Engineer: The target is a type II toxin-antitoxin system MqsR family toxin from Leptospira: MAPTYSLEKIKKLIRENKCGMTVSATKDAFEYFTLNQDEAIEEVLDLKKENFKKTMPSKQVVGLFQDVYKKSISGKDAYIKLQISKKGDAVIISFHDYT

The starting nanobody, with both chains numbered sequentially, is: QVQLQESGGGSVQAGGSLKLSCAASGRTSSINGMGWFRQAPGQDREFVATINRGGSTYYADSVKGRFTISRDNAKNTGYLQMNSLKPEDTAVYYCAAGDIDDLLWERLYDYWGQGTQVTVSS

Backbone model:
């Protein structure tokens, strides 16, 4: 199954500085992977199509979808959930361990 | 459509306190994250605090320990208690709300108030 959002569009938005992270994604990236926000964003820029796992509906916004990626970081698998907001910005919704 | 209205701004002496309120009206079921931002003259708008629907909070380092964000979901109202105010806290304070639960970045907020002036004199 293909992701809801083009990974290349996500990366373009990040390079244009049109991106952000949720509070919980920011906290989890530090707690699970010892990454600050800039480092977590760099890990998203390094994602490949093969890292894509599934699309999920948003629990908070009907009709909005989120794409889940799995990536190994420092020997641990990361659960990275991405979305494009209604304003057209890339959003890192989740960045926690995949266990 | 959601409208946000700030109140509680004003002038205080350094070391004083103010409590800001942000009343939401309209289709408030689309509000998940609430936050406060501020803008001093000649500066970019900066993040102050955010609170998710479940009550988890995050603060800018410059206000940590002095400011407390809270919300009353039944009243669709957010609050910012500002203690130990300093002249550098002088700014227009904006309430913001969005459909994503945890928001640090201002571009991700969908709804904004018109702002309320806070002036802290030495």
């Amino acid at each position: 199954m293909a992701p809801t959002y083009s990974l290349e569009k996500i990366k373009k938005l990040i390079r244009e500085n049109k991106c952000g992270m949720t509070v919980s994604a920011t906290k989890d990236a530090f707690e699970y992977f010892t990454l600050n926000q800039d480092e977590a964003i760099e890990e998203v820029l390094d994602l490949k199509k093969e890292n894509f796992k599934k699309t999920m509906p948003s629990k908070q916004v009907v009709g909005l979808f989120q794409d889940v990626y799995k990536k190994s970081i420092s020997g641990k698998d990361a659960y990275i959930k991405l979305q494009i907001s209604k304003k057209g910005d890339a959003v890192i919704i989740s960045f926690h361990d995949y266990t | 459509q959601v409208q946000l209205q700030e109140s509680g701004g004003g002038s205080v002496q350094a070391g004083g306190s103010l409590k800001l309120s942000c009343a939401a009206s309209g289709r408030t079921s689309s509000i998940n994250g609430m936050g406060w931002f501020r803008q001093a003259p000649g500066q970019d708008r900066e993040f102050v605090a955010t609170i998710n629907r479940g009550g988890s909070t995050y603060y800018a380092d410059s206000v940590k320990g002095r400011f407390t964000i809270s919300r009353d979901n039944a009243k669709n109202t957010g609050y910012l208690q500002m203690n130990s105010l300093k002249p550098e806290d002088t700014a227009v304070y904006y309430c913001a709300a969005g459909d994503i639960d945890d928001l640090l970045w201002e571009r991700l907020y969908d709804y904004w108030g018109q702002g309320t002036q806070v002036t802290v004199s030495s």

Analyst: All structures and outcomes here are computed by a model, with no experimental check.

Engineer: Round 1 makes W105F/Y109R in the binder's CDR3. How does it fare?

Analyst: It is computed to be unfavorable, so the starting design remains the reference. W105 lies against target K18, C19, G20 and D89, while the backbone of Y109 hydrogen-bonds to target K87. The variant cannot be placed reliably. A smaller ring may cover that patch less well, but either substitution could be responsible.

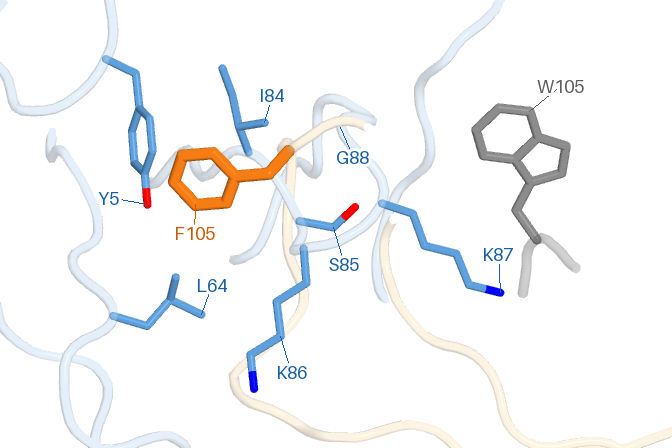
W105F laid onto the earlier pose near target S85, K86 and K87, with the old side chain gray, the new one orange and target residues blue. These views use one predicted model apiece and draw its polar contacts as dashes; the text follows the consensus of the predictions, so the two can differ.

Engineer: What about D101Y/L108R, also in CDR3?

Analyst: The calculation disfavors it. D101 touches and hydrogen-bonds to target Q60, and L108 rests against target G20, D89 and V91. The variant has no dependable placement. Arginine could in principle pair with D89, but it also brings charge to the nonpolar surface of G20 and V91.

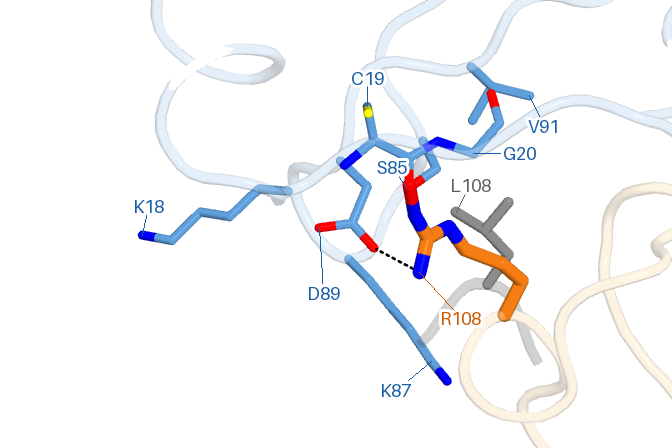
L108R with target G20, D89 and V91.

Engineer: And D101H/L108E at the same positions?

Analyst: This is less likely to bind, by the model, and its position on the target is again uncertain. Glutamate would put a negative charge near target D89. With either charge at 108 losing, a nonpolar residue may suit the site, though D101 changes in both rounds too.

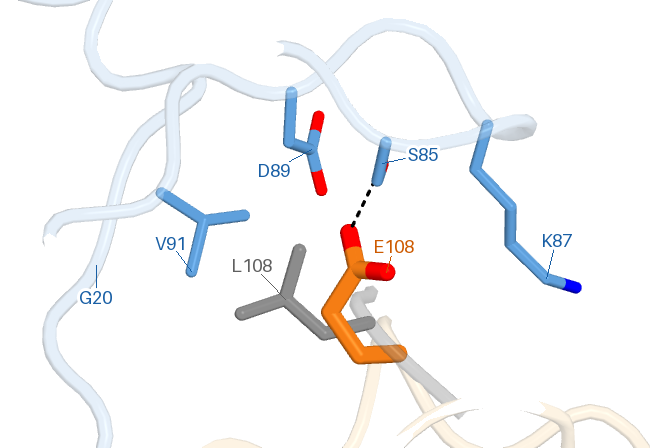
L108E with target G20, D89 and V91.

Engineer: Round 4 is Y109G alone. What happens?

Analyst: It is predicted to be harmful, leaving no well-defined complex. Y109 bonds to target K87 through its backbone, which glycine still has, so the contacts don't explain the loss. Perhaps the ring supports the loop, or glycine makes it too flexible.

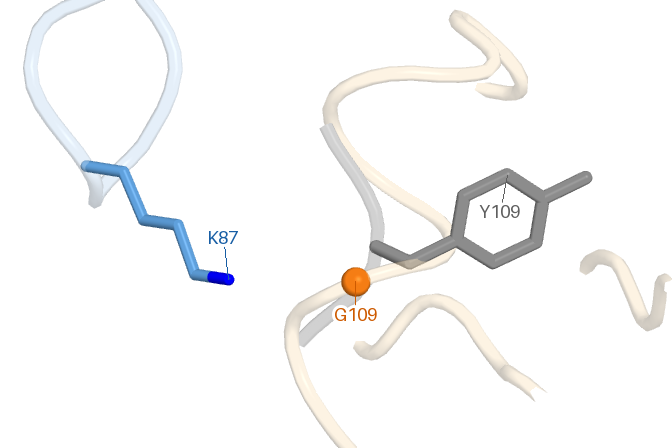
Y109G laid onto the earlier pose, with target K87.

Engineer: How does Y58V/I100V do, spanning CDR2 and CDR3?

Analyst: It is disfavored by the calculation. Y58 leans on V23 in a target helix, and I100 on V91 in a target strand. The model cannot settle where the variant sits. Both side chains get shorter and may fall short of those valines, but their effects can't be separated.

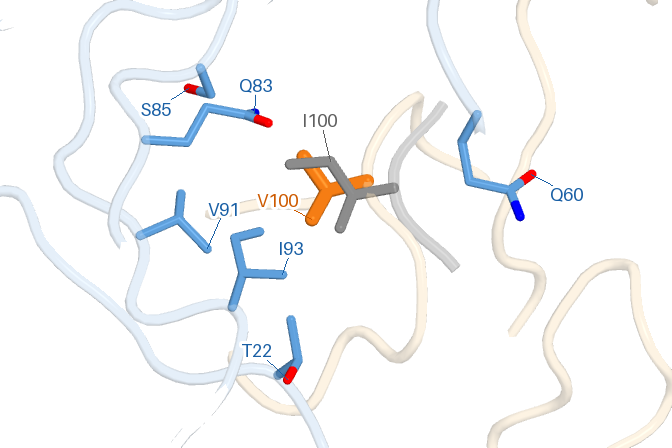
I100V with target T22, V91 and I93.

Engineer: What does I100L/L104M do in CDR3?

Analyst: It is computed to be strongly favorable and becomes the reference. L100 meets target V91 as isoleucine did, and M104 meets target V23 as leucine did, while binder D99 slips away from target V61. With the partners unchanged, I infer a better fit, from leucine's different branching, methionine's flexibility or both.

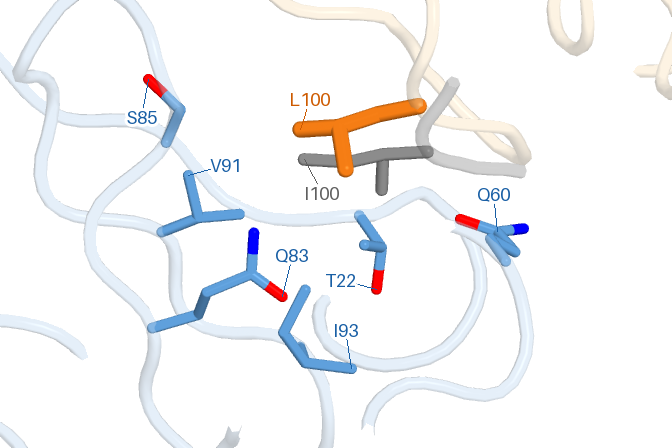
I100L with target T22, V91 and I93.

Engineer: Round 7 tries W105R/L108H on that design. What comes of it?

Analyst: The pair is predicted to be very harmful. In the new reference, W105 spreads over target C19, G20, M21, Q37 and I41 and hydrogen-bonds to Q37, while L108 covers target G20 and V91. The variant yields no trustworthy arrangement. These surfaces are largely nonpolar and probably suit charged or polar replacements poorly.

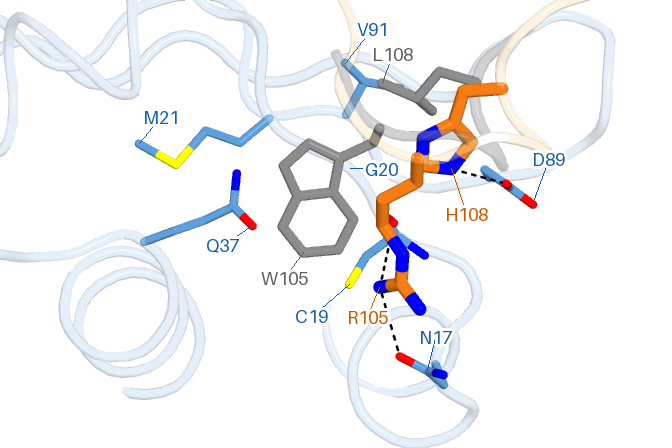
W105R/L108H with target C19, G20, M21, Q37 and V91.

Engineer: What about M104Y by itself?

Analyst: The model makes it much less likely to bind. Tyrosine keeps methionine's contact with target V23 and adds hydrogen bonds to target T26 and Q37. However, binder L100 loses V91, W105 loses M21, and D102 loses its bond to the backbone of S24. Binder D99 gains a salt bridge to K86, yet the bulky ring seems to unseat neighbors that matter more.

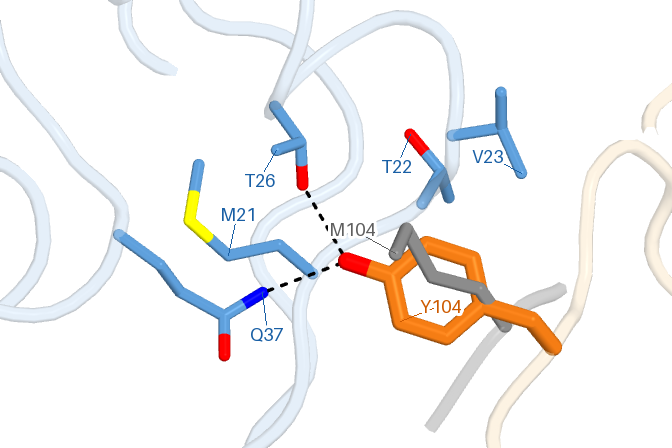
M104Y with target V23, T26 and Q37.

Engineer: Next is D99I/D102S, both in CDR3. What is the result?

Analyst: It is strongly disfavored. D99 only grazes target V61 and K86, whereas I99 contacts Q60 and V61. D102 sits against target T22 and V23, hydrogen-bonding to the V23 backbone and to both the backbone and side chain of S24, but serine merely brushes V23. The binder moves, and its Y58 and M104 lose V23. Losing the aspartate's bonds is the likelier cause, though it isn't isolated.

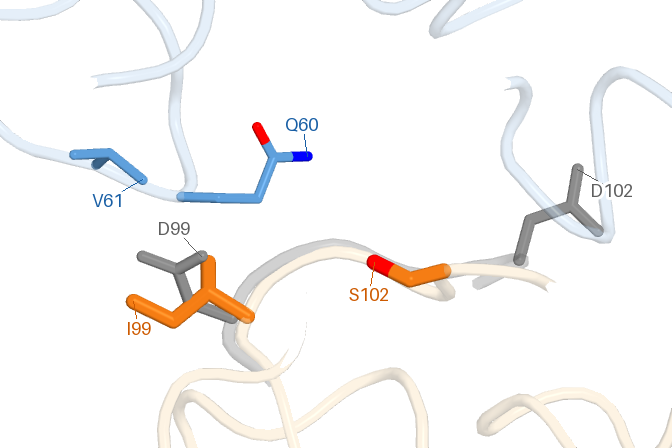
D99I/D102S with target Q60 and V61, the old binder laid onto the new pose.

Engineer: Round 10 is the single CDR3 substitution R107W. How does it compare?

Analyst: It is computed to be highly unfavorable. R107 lies along target K18 and D89, forms a salt bridge with D89, and bonds through its backbone to target K87. With tryptophan, the model finds no convincing complex. The ring cannot pair with the acid, which suggests that positive charge and reach matter here.

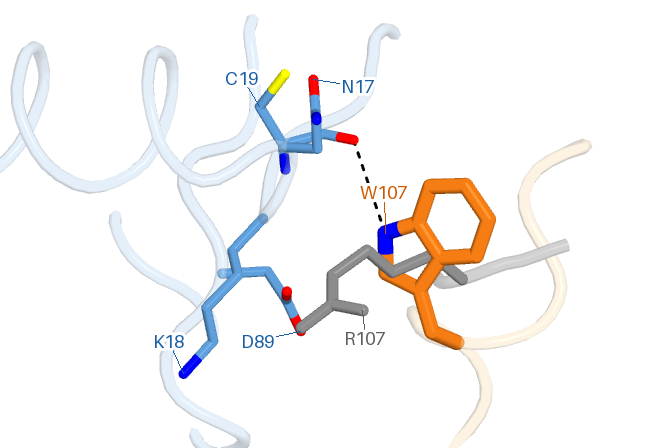
R107W with target K18 and D89.

Engineer: And D101F/Y109F?

Analyst: That design is far less likely to bind, by the model. F101 still touches target Q60, and F109 keeps the backbone bond to target K87. The losses lie elsewhere: binder L100 leaves V91, and W105 gives up M21 and its hydrogen bond to Q37. The loop apparently sits differently, though I can't say which substitution causes that.

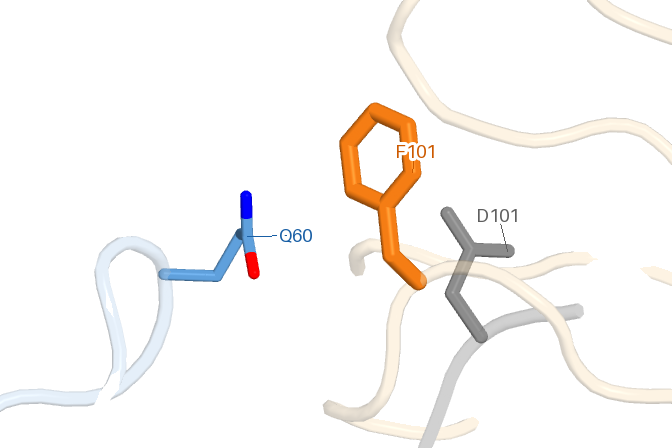
D101F with target Q60.

Engineer: What does the calculation say about L100F/D101N?

Analyst: It disfavors the pair by a wide margin. F100 reaches beyond leucine's partner, target V91, to Q83, S85 and I93, while N101 loses its hold on target Q60. The binder shifts, and its W105 parts from M21 and Q37. The larger ring may gain its contacts by displacing the loop, although asparagine could contribute.

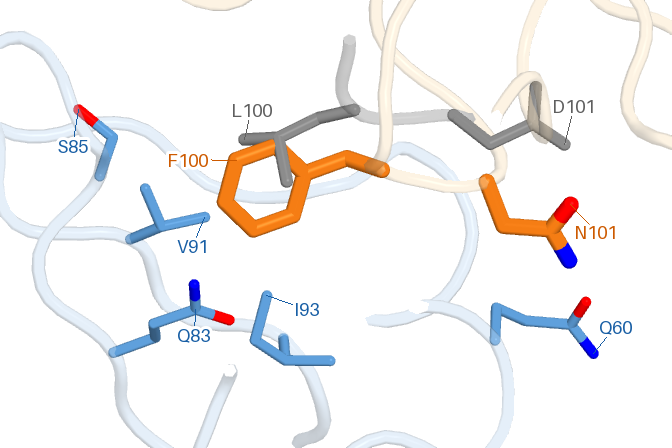
L100F/D101N with target Q60, Q83, S85, V91 and I93.

Engineer: Round 13 combines L108F/Y109R. How does that go?

Analyst: It is predicted to be very harmful. L108's contacts with target G20 and V91 and Y109's backbone bond to target K87 give way to an unresolved placement. Phenylalanine may be too bulky there, or arginine may be unwelcome near the lysine. Y109R is also part of round 1, but never appears alone.

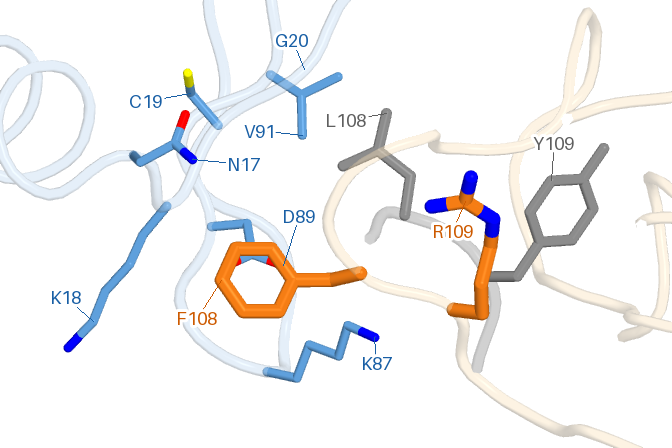
L108F/Y109R laid onto the earlier pose, with target G20, K87 and V91.

Engineer: What about D101E/L103Q in CDR3?

Analyst: The computed effect is strongly unfavorable. E101 keeps aspartate's contact with target Q60. L103 only skims target V23, and Q103 skims T22, V23 and V91. As in round 11, binder L100 loses V91, and W105 loses M21 and its bond to Q37. Keeping the negative charge at 101 isn't enough to protect this pair.

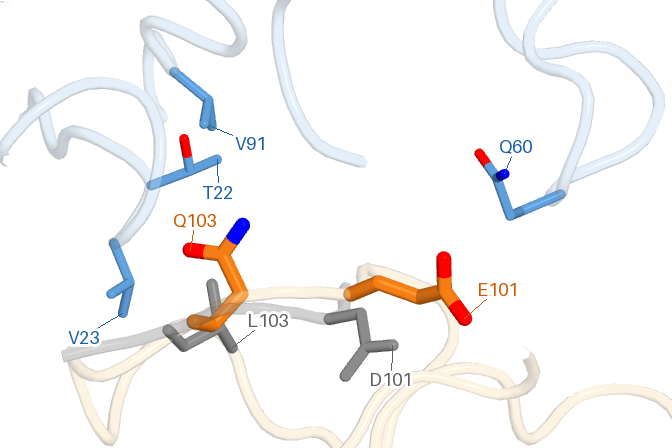
D101E/L103Q with target T22, V23, Q60 and V91.

Engineer: Round 15 makes D99L/E106A, again in CDR3. What follows?

Analyst: This is predicted to be helpful, and it becomes the reference. Where D99 only grazed target V61 and K86, L99 rests against K86, plausibly along the lysine's hydrocarbon stem. Neither E106 nor A106 makes lasting contact with the target. The gain could come from the new packing or from removing negative charge, so both substitutions share the credit.

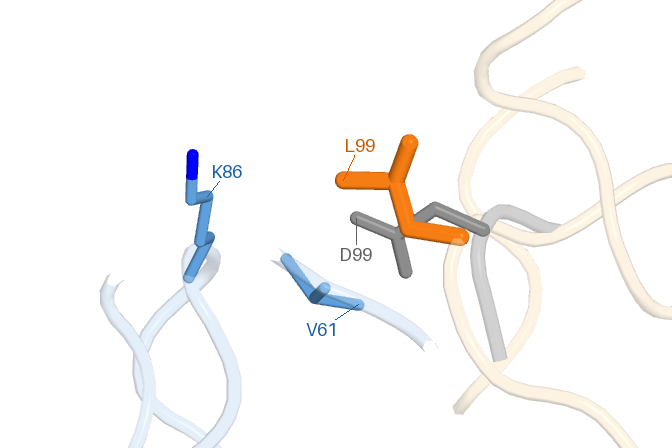
D99L with target V61 and K86.

Engineer: From there, what does L99D/R107W do?

Analyst: It is heavily disfavored, and the model cannot place the binder with any certainty. The substitutions remove the leucine that meets target K86 and the arginine that pairs with target D89. R107W alone was very harmful in round 10, so this says little about position 99.

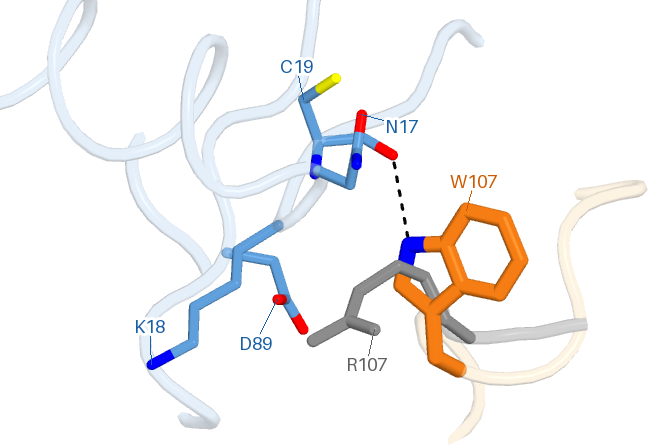
R107W with target K18 and D89.

Engineer: How does Y109G fare on the current reference?

Analyst: It is much less likely to bind, by the model. As in round 4, no reliable complex emerges, although Y109's link to target K87 uses only backbone atoms. The repeat supports an indirect role for the side chain, perhaps in shaping CDR3.

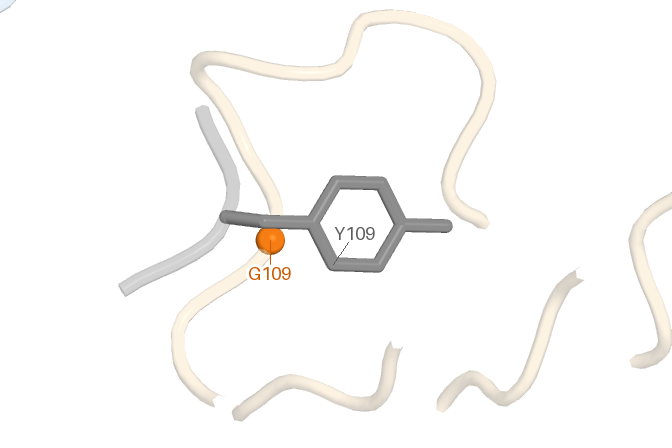
Y109G, with no target residue close enough to be drawn.

Engineer: Round 18 is N52T, in CDR2. What is its effect?

Analyst: It is computed to be favorable and is carried forward as the reference. Neither asparagine nor threonine stays in touch with the target, so the contacts offer no explanation. Threonine might steady the binder's own loops, but that is conjecture.

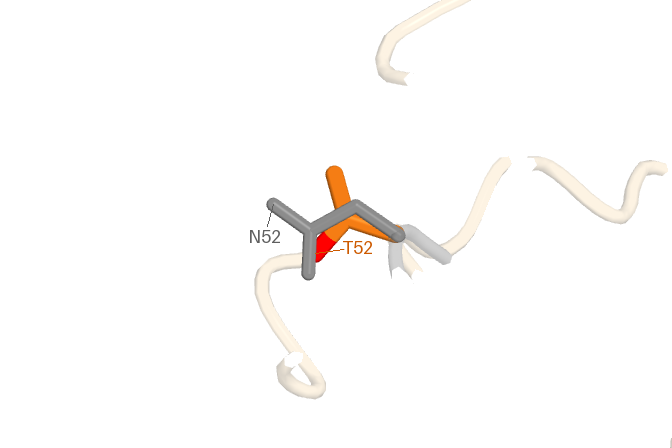
N52T, with no target residue close enough to be drawn.

Engineer: And D101N on its own?

Analyst: It is predicted to be harmful, so aspartate stays. N101 keeps the backbone hydrogen bond to target Q60, and binder M104 even gains contact with target T26, so the contacts don't account for the decline. Since asparagine is nearly the same size, aspartate's charge or hydrogen-bonding pattern probably matters.

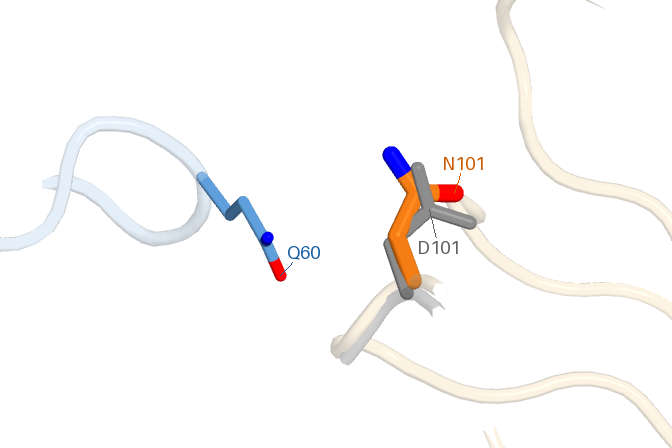
D101N with target Q60.

Engineer: Which design is best overall?

Analyst: The one from round 18, carrying N52T/D99L/I100L/M104 in place of L104/E106A. It has a confidently modelled interface and is far more likely to bind than the start, by the model: QVQLQESGGGSVQAGGSLKLSCAASGRTSSINGMGWFRQAPGQDREFVATITRGGSTYYADSVKGRFTISRDNAKNTGYLQMNSLKPEDTAVYYCAAGLLDDLMWARLYDYWGQGTQVTVSS

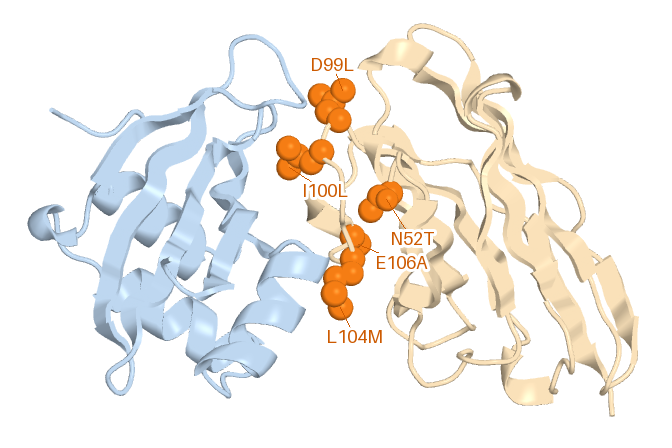
The whole final complex, with the target pale blue, the binder pale orange and side chains that differ from the start as orange spheres.

Engineer: So what does this target want from a binder?

Analyst: The predictions favor an interface carried by CDR3, supported by Y58 of CDR2 against target V23 and K27. They favor medium-sized nonpolar side chains at binder positions 99, 100, 104 and 108: leucine against K86, leucine against V91, methionine against V23, and leucine over G20, D89 and V91. Tryptophan at 105 covers target C19 to M21 and I41 and bonds to Q37.

The favored polar residues are binder D102 at target V23 and S24, R107 paired with target D89, and D101 beside target Q60. Tyrosine stays at 109, where the backbone bonds to target K87. The preferences at 99, 100, 102, 105 and 108, and for methionine over leucine at 104, rest on paired substitutions and are less certain. Away from the contacts, T52 is favored, and A106 comes along with L99.

The calculations argue against tyrosine at 104, tryptophan at 107, glycine at 109 and asparagine at 101, and more tentatively against a ring at 100 or charge at 105 and 108. New contacts are not predicted to pay off when they come at the cost of W105's seat against target M21 and Q37 or L100's against V91.